Designing a nanobody against the Proteinivorax ribonuclease P protein

Target, the ribonuclease P protein component from Proteinivorax (possibly one domain of it): MANFLPLKKDSEFRHIYKVGFSKATKHLVVYCIKNDDNNRLPRIGFVASKKIGNAVVRNRYRRLMKEALKTVNEFSGYDLIVLARPRIVKADFKTICKDVNFLLKRQNIFR

Starting nanobody (VHH): QVQLQESGGGLVQPGGSLRLSCAASGTDFDIDKMGWYRQAPGKERELVASITYLGITNYAESVEGRFTISRDNVKNTLYLQMNSLKPEDTAMYYCRDIFDDSWGQGTQVTVSS

Computed backbone of the complex, before any changes:
């Protein structure tokens, strides 16, 4: 299982949004940046906008994305933002896992 | 189904200004990364500016300081304010929903003395 720490500062989110590579499926987006510290844990932010639903719904899908990310093999050397798109509410956990795995595997292929 | 419709192009003198608009429908506009691209005759389509759902912007070096991208998430509309226009800005300008990989049909901008 992958270990990671939360993104906390607005400046960290803004940096990744600005310079990070991004890819999407119907259900979610990954923004990705290579971190410069080879030995630190990845820092991950999970984001769900108000368009997803109320606070309970948003917390549910943030938690599902977090659990899905734990099913991915090592992604050390990267900091991520995982953003729910509104269509995620029509996806089950299996589909969310498939999307997360797909998006992170493609990140390793990109230049 | 996403539909993107650009407007606001036209003929303008060097040093002039134009404001482009892109109306989006059938889209997750308010969380998708949006962009303006342009293509001059005989050249490849290039990114002019992009904007994230939080309003974080990026600009091509050639337009930085002169162009401003913005979005209105209530109206699902993307904008490009173009100031201090130069003849080299002459191109077809396209709106793109980057995450959906959807394109508008384009609006022509011509900067001519």
């Amino acid at each position: 299982m992958a270990n990671f720490l939360p993104l906390k500062k607005d400046s960290e989110f803004r940096h990744i949004y600005k310079v990070g590579f991004s890819k999407a499926t119907k259900h979610l987006v990954v923004y990705c940046i290579k971190n410069d510290d080879n030995n630190r844990l990845p820092r991950i932010g999970f984001v769900a906008s108000k368009k997803i639903g109320n606070a309970v719904v948003r917390n549910r899908y943030r938690r599902l994305m977090k659990e899905a990310l734990k099913t991915v093999n090592e992604f050390s050397g990267y900091d991520l933002i995982v953003l729910a798109r509104p269509r995620i509410v029509k996806a089950d956990f299996k589909t969310i896992c498939k999307d997360v795995n797909f998006l992170l595997k493609r990140q390793n292929i990109f230049r | 189904q996403v539909q993107l419709q650009e407007s606001g192009g036209g003929l303008v003198q060097p040093g002039g200004s134009l404001r482009l608009s892109c109306a989006a429908s059938g889209t997750d506009f308010d969380i998708d990364k949006m962009g303006w691209y342009r293509q001059a005759p005989g050249k490849e389509r290039e990114l002019v500016a992009s904007i994230t759902y939080l309003g974080i912007t990026n600009y091509a070096e050639s337009v930085e300081g002169r162009f401003t991208i913005s979005r209105d998430n209530v109206k699902n509309t993307l904008y490009l304010q173009m100031n201090s226009l130069k003849p080299e800005d002459t191109a077809m300008y396209y709106c793109r929903d980057i995450f959906d990989d959807s394109w508008g049909q384009g609006t022509q901008v011509t900067v001519s003395s």

The site on the target spans helical residues (Arg14, Tyr17, Lys18, Val19, Lys51, Pro86), strand residues (Ser22, Ala24, Val29, Tyr31, Val47, Leu83, Ala84) and loop residues (Gly20, Ser49, Arg85). Numbering runs sequentially along each chain, with no antibody scheme. All structures and binding effects here are computed, not measured. Each design is built on and compared with the best so far, called the baseline. That is initially the starting nanobody, which the model cannot place reliably on the target.

1. This design puts proline in place of Thr52 and isoleucine in place of Leu54, both in CDR2, with tyrosine in place of Phe99 in CDR3. None of the old residues has a dependable contact. What the three swaps produce is weaker predicted binding. The placement remains uncertain, so contacts cannot explain the loss, and the baseline stays.

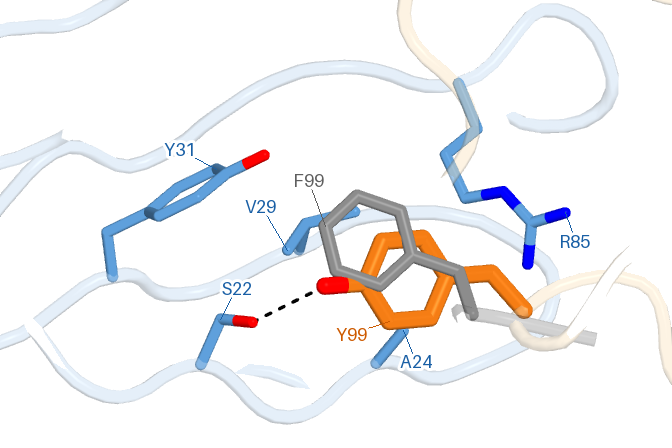
Tyrosine in place of Phe99, with target Ser22, Ala24, Val29, Tyr31 and Arg85; close-ups show old side chains in gray, new ones in orange and target residues in blue. In every panel, a dashed line is a polar contact in that particular model; a bond that most other predictions lack is treated as absent in the text.

2. Next come leucine in place of Asp28 in CDR1 and tyrosine in place of Asp100 in CDR3, neither with known partners. Computed for this pair: weaker binding, again without a trustworthy pose. Removing negative charge could be unhelpful against a target so rich in lysine and arginine, but that is a guess. Both swaps are dropped.

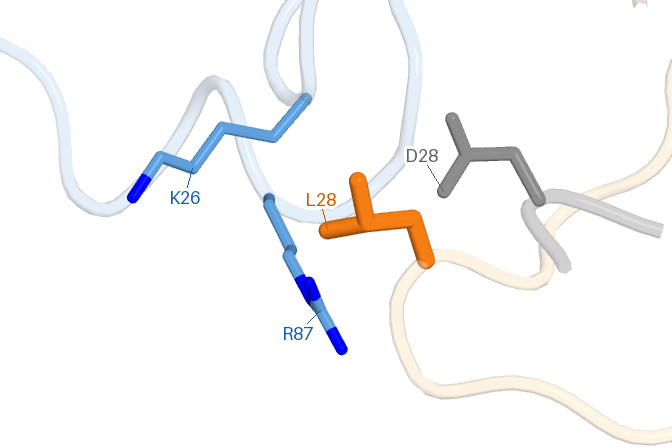
Leucine in place of Asp28, with target Lys26 and Arg87 and the old binder laid onto the new pose.

3. Glycine in place of Lys33 in CDR1 is combined with tyrosine in place of Phe99, with the old contacts still undefined. Per the model, the combination probably lowers affinity. No clear binding arrangement emerges to show which swap is responsible, and neither is kept.

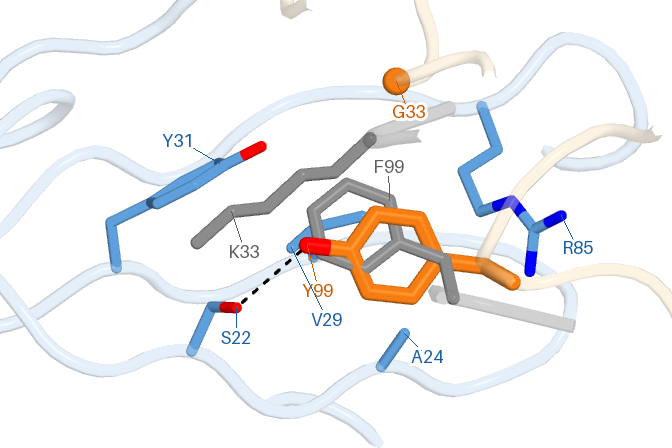
Tyrosine in place of Phe99 and glycine in place of Lys33, with target Ser22, Ala24, Val29, Tyr31 and Arg85.

4. Here the only swap is glutamine in place of Ile56, a CDR2 residue with no established contacts. Relative to the baseline, it is predicted to be detrimental. Trading a branched hydrocarbon for a flexible amide leaves the docking unresolved, so there is no structural explanation. Ile56 stays.

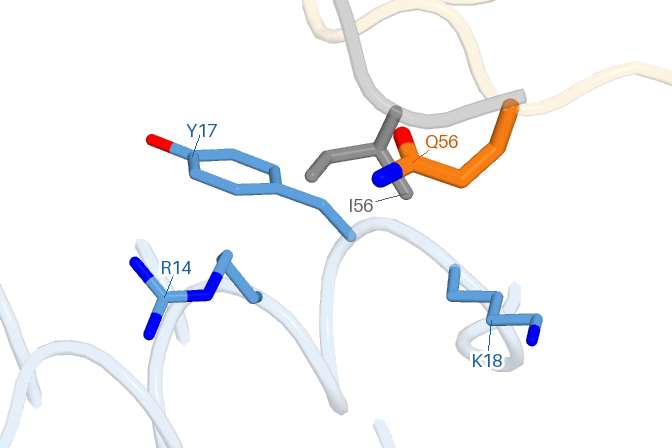
Glutamine in place of Ile56, with target Arg14, Tyr17 and Lys18.

5. This design has serine in place of Lys33, whose partners remain unknown. With that swap included, the nanobody is expected to underperform the baseline. Shortening this side chain and removing its charge may cost a useful interaction, though the model gives no reliable complex to check. The serine is discarded.

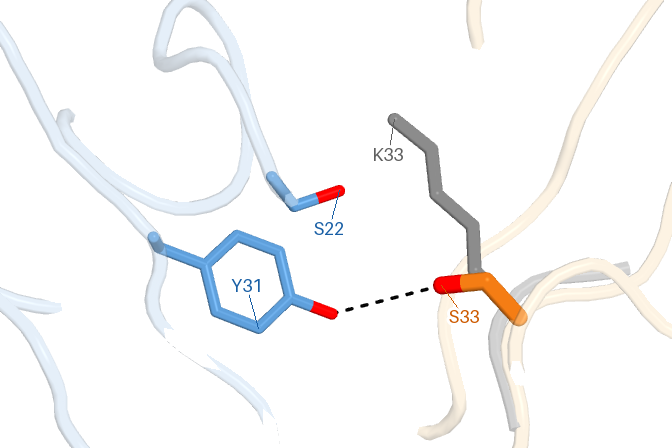
Serine in place of Lys33, with target Ser22 and Tyr31.

6. Three CDR2 swaps come together: alanine in place of Thr52, glutamine in place of Ile56 and arginine in place of Asn58. None of the originals has an assignable contact. The predicted consequence for complex formation is a large gain, and a credible pose appears. Gln56 lies against the target's Arg14, Tyr17 and Lys18, while Ala52 grazes its Tyr17 and Tyr31, and Arg58 brushes its Lys18 and Val19. Perhaps the smaller residue at 52 lets the loop settle against this helix. Gln56 alone was unfavorable in design 4, so the gain needs at least one of its companions. All three enter the baseline.

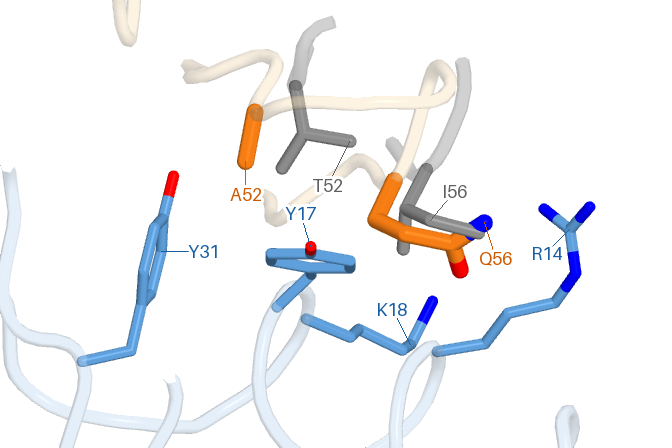
Glutamine in place of Ile56 and alanine in place of Thr52, with target Arg14, Tyr17, Lys18 and Tyr31.

7. The swaps are asparagine in place of Asp32 in CDR1 and glutamine in place of Tyr53 in CDR2. Asp32 forms a salt bridge with the target's Arg85, and Tyr53 rests on its Tyr17 and Leu83. What this pair produces is much weaker predicted binding, and the model can no longer place the nanobody. Losing a charge pair and an aromatic surface at once is a plausible cause, though their shares cannot be separated. Neither swap is kept.

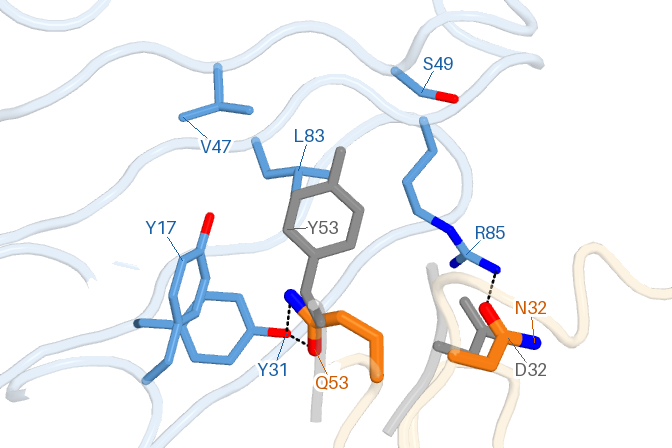
Glutamine in place of Tyr53 and asparagine in place of Asp32, with target Tyr17, Tyr31, Val47, Ser49, Leu83 and Arg85.

8. This design takes glycine in place of Asp28 and valine in place of Phe99. Asp28 pairs with the target's Arg85 and leans on its Pro86, while Phe99 covers target Ser22, Ala24, Val29 and Tyr31. Computed for these swaps: far weaker binding, with no dependable pose. Glycine cannot form a salt bridge, and valine is probably too short to cover that largely nonpolar strand surface. Either could account for the loss, and both are dropped.

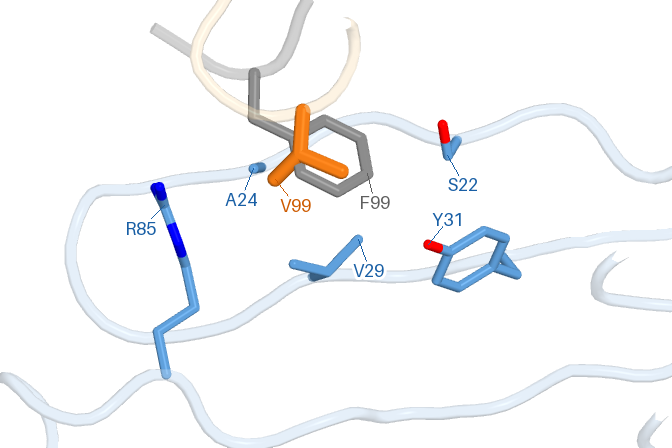
Valine in place of Phe99, with target Ser22, Ala24, Val29, Tyr31 and Arg85.

9. The single swap is glutamate in place of Asp30, a CDR1 residue that sits against the target's Lys51 and forms a salt bridge with it. Per the model, this probably boosts affinity. Yet Glu30 only skims Lys51, while the nanobody's Arg58 now rests more firmly on target Lys18. A small shift of the whole binder may be involved, since the local contacts do not explain the gain. Glu30 joins the baseline.

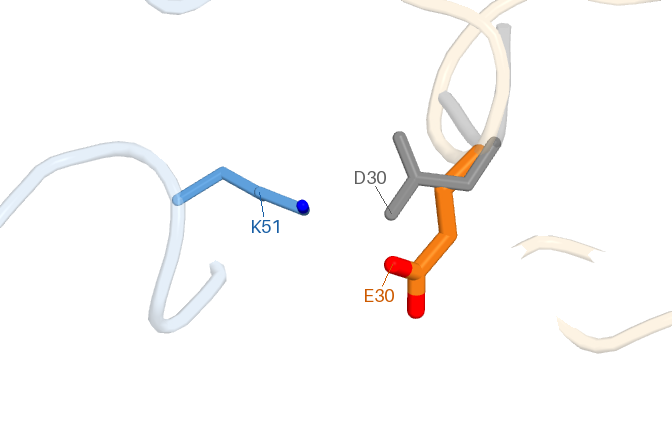
Glutamate in place of Asp30, with target Lys51.

10. Here we have valine in place of Tyr53, tryptophan in place of Leu54 and tryptophan in place of Phe99. Tyr53 contacts the target's Tyr17, Ser49 and Leu83, Leu54 also meets Tyr17, and Phe99 lies on the strand patch. The set is predicted to be strongly detrimental, and the pose becomes unreliable. All three replacements are hydrophobic, so shape may be the problem: valine could leave a gap, and the tryptophans could crowd their sites. The baseline stands.

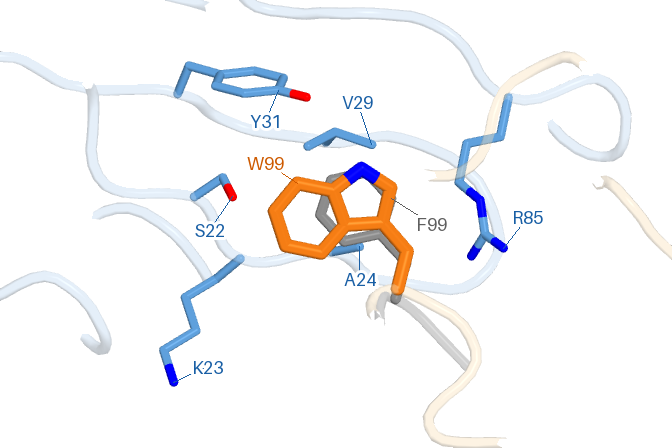
Tryptophan in place of Phe99, with target Ser22, Lys23, Ala24, Val29, Tyr31 and Arg85 and the variant laid onto the earlier design's pose.

11. This design tries glycine in place of Leu54, which leans on the target's Tyr17. As long as the glycine is included, the nanobody is expected to bind less well than the baseline. Position 54 loses regular contact with the target, suggesting that leucine provides useful nonpolar cover for the tyrosine ring, although glycine may also loosen the loop. Leu54 is retained.

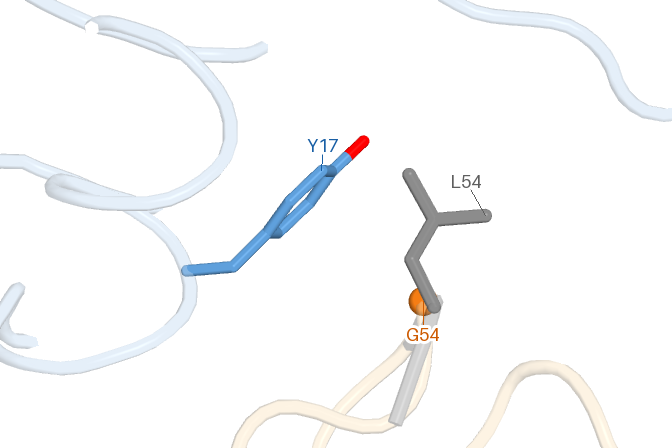
Glycine in place of Leu54, with target Tyr17.

12. The swaps are histidine in place of Asp28, tyrosine in place of Ile31 in CDR1, and leucine in place of Gln56. On the target, Asp28 engages Arg85 and Pro86, Ile31 nestles among Lys51, Leu83 and Pro86, and Gln56 meets Arg14, Tyr17 and Lys18. The computed consequence is a large loss in binding. His28 keeps Pro86 but loses the salt bridge, Tyr31 of the nanobody contacts Ser49 instead of the isoleucine's partners, and Leu56 lets go of Arg14. Target Lys18 also loses its backbone hydrogen bond with the nanobody's Thr57 and its packing with Arg58. The damage appears spread over both loops, and none of the swaps is kept.

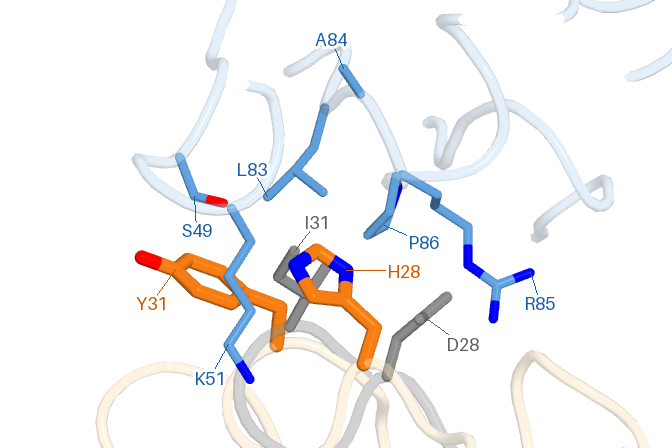
Tyrosine in place of Ile31 and histidine in place of Asp28, with target Ser49, Lys51, Leu83, Ala84, Arg85 and Pro86.

13. This design has phenylalanine in place of Ile98, a CDR3 residue with no persistent target contact. What it produces is far weaker predicted binding. Phe98 does not engage the target either, but hydrogen bonds disappear elsewhere: from the nanobody's Lys33 to target Ser22, and the backbone bond from its Thr57 to target Lys18. The bulkier ring presumably disturbs how the loops sit. Ile98 stays.

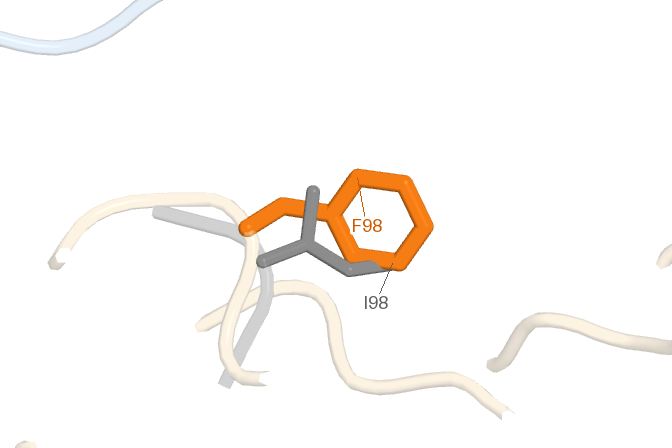
Phenylalanine in place of Ile98, with no target residue close enough to draw.

14. Valine in place of Leu54 comes with serine in place of Arg58. The old residues rest on the target's Tyr17 and Lys18, respectively. Computed for the pair: much weaker binding. Val54 still reaches Tyr17, but Ser58 hardly meets Lys18, and the hydrogen bonds from the nanobody's Lys33 and Thr57 are lost. Shorter side chains may brace CDR2 less well against the helix, though neither swap is tested alone. Both are dropped.

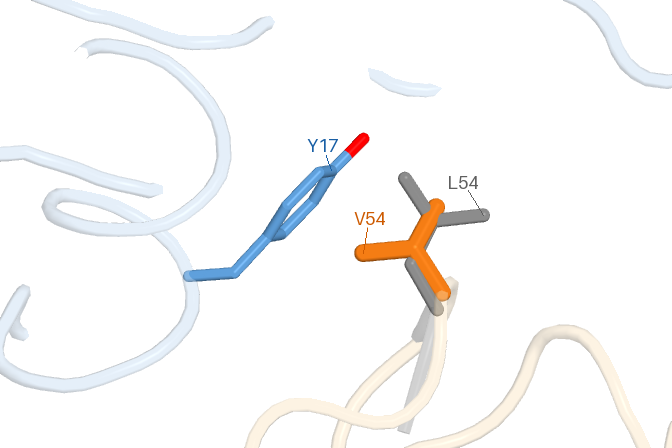
Valine in place of Leu54, with target Tyr17.

15. This design carries aspartate in place of Gly55 in CDR2 and asparagine in place of Asp100. Gly55 has no regular partner, while Asp100 forms a salt bridge with the target's Arg85. Per the model, the pair probably raises affinity. Asp55 makes no lasting contact, and Asn100 holds Arg85 through a hydrogen bond. With the nanobody's Asp28 and Asp32 already at that arginine, a neutral amide may ease charge crowding, or Asp55 may suit the target's overall positive charge. The credit cannot be divided, and both enter the baseline.

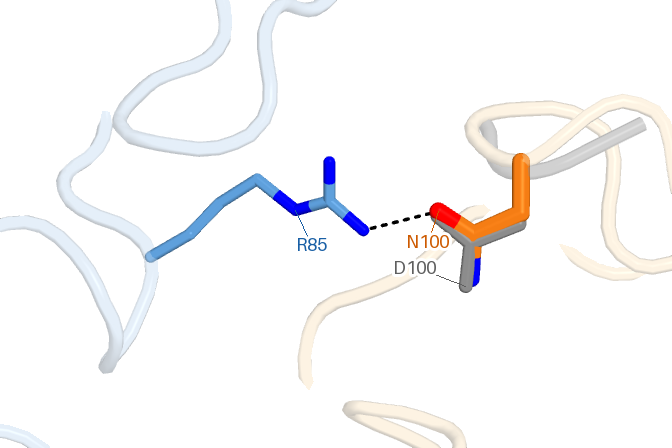
Asparagine in place of Asp100, with target Arg85.

16. Glutamine goes in place of Lys33, Ala52 and Arg58. Lys33 hydrogen-bonds to the target's Ser22, Ala52 lightly touches its Tyr17 and Tyr31, and Arg58 lies along its Lys18. Relative to the baseline, this is predicted to be highly detrimental. Even so, Gln33 keeps the Ser22 bond, Gln52 presses on Tyr17, and Gln58 stays on Lys18 and adds a hydrogen bond to its backbone. These contacts do not explain the loss, though crowding at 52 is one possibility. The swaps are not kept.

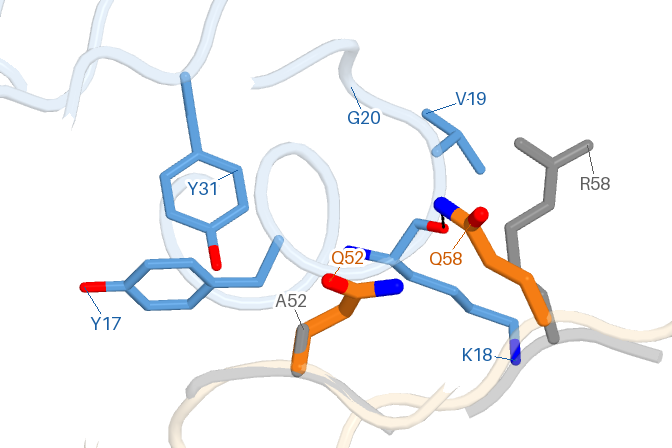
Glutamine in place of Arg58 and Ala52, with target Tyr17, Lys18, Val19, Gly20 and Tyr31.

The best design overall is design 15, with a confidently modelled interface and far better predicted binding than the start. It carries Glu30, Ala52, Asp55, Gln56, Arg58 and Asn100.

Its sequence: QVQLQESGGGLVQPGGSLRLSCAASGTDFEIDKMGWYRQAPGKERELVASIAYLDQTRYAESVEGRFTISRDNVKNTLYLQMNSLKPEDTAMYYCRDIFNDSWGQGTQVTVSS

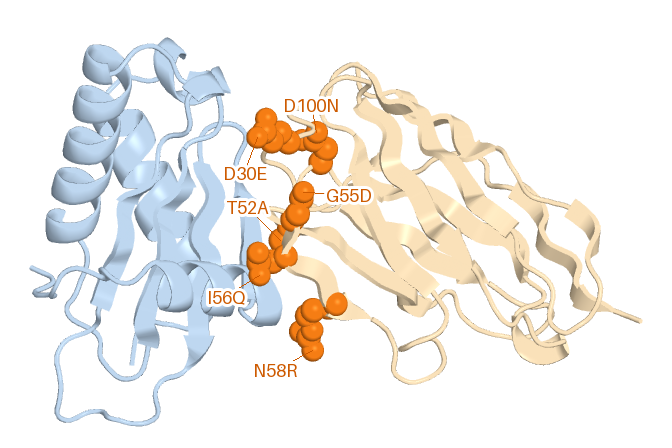
The whole final complex, with the target in pale blue, the nanobody in pale orange and the side chains that differ from the start as orange spheres.

For this target, the predictions favor polar partners around its Arg85: aspartates at binder positions 28 and 32, and asparagine at 100, adopted together with Asp55. Its less polar surfaces suit the binder's Ile31 at Leu83 and Pro86, Tyr53 between Tyr17 and Leu83, Leu54 on Tyr17, and Phe99 across Ser22, Ala24, Val29 and Tyr31. Along the helix bearing Tyr17 and Lys18, they favor small Ala52 combined with long, polar Gln56 and Arg58. The binder's hydrogen bonds from Lys33 to target Ser22 and from Thr57 to target Lys18 look worth preserving, and glutamate is preferred to aspartate at 30 despite touching less.

The clearest things to avoid, from single swaps, are stripping the side chain at 54 and enlarging Ile98 to phenylalanine. Combined swaps also argue, less directly, against removing the charges at 28 and 32, resizing the residues at 31, 53 and 99, or enlarging 52 while replacing Lys33 and Arg58. Extra contacts alone do not guarantee better predicted binding.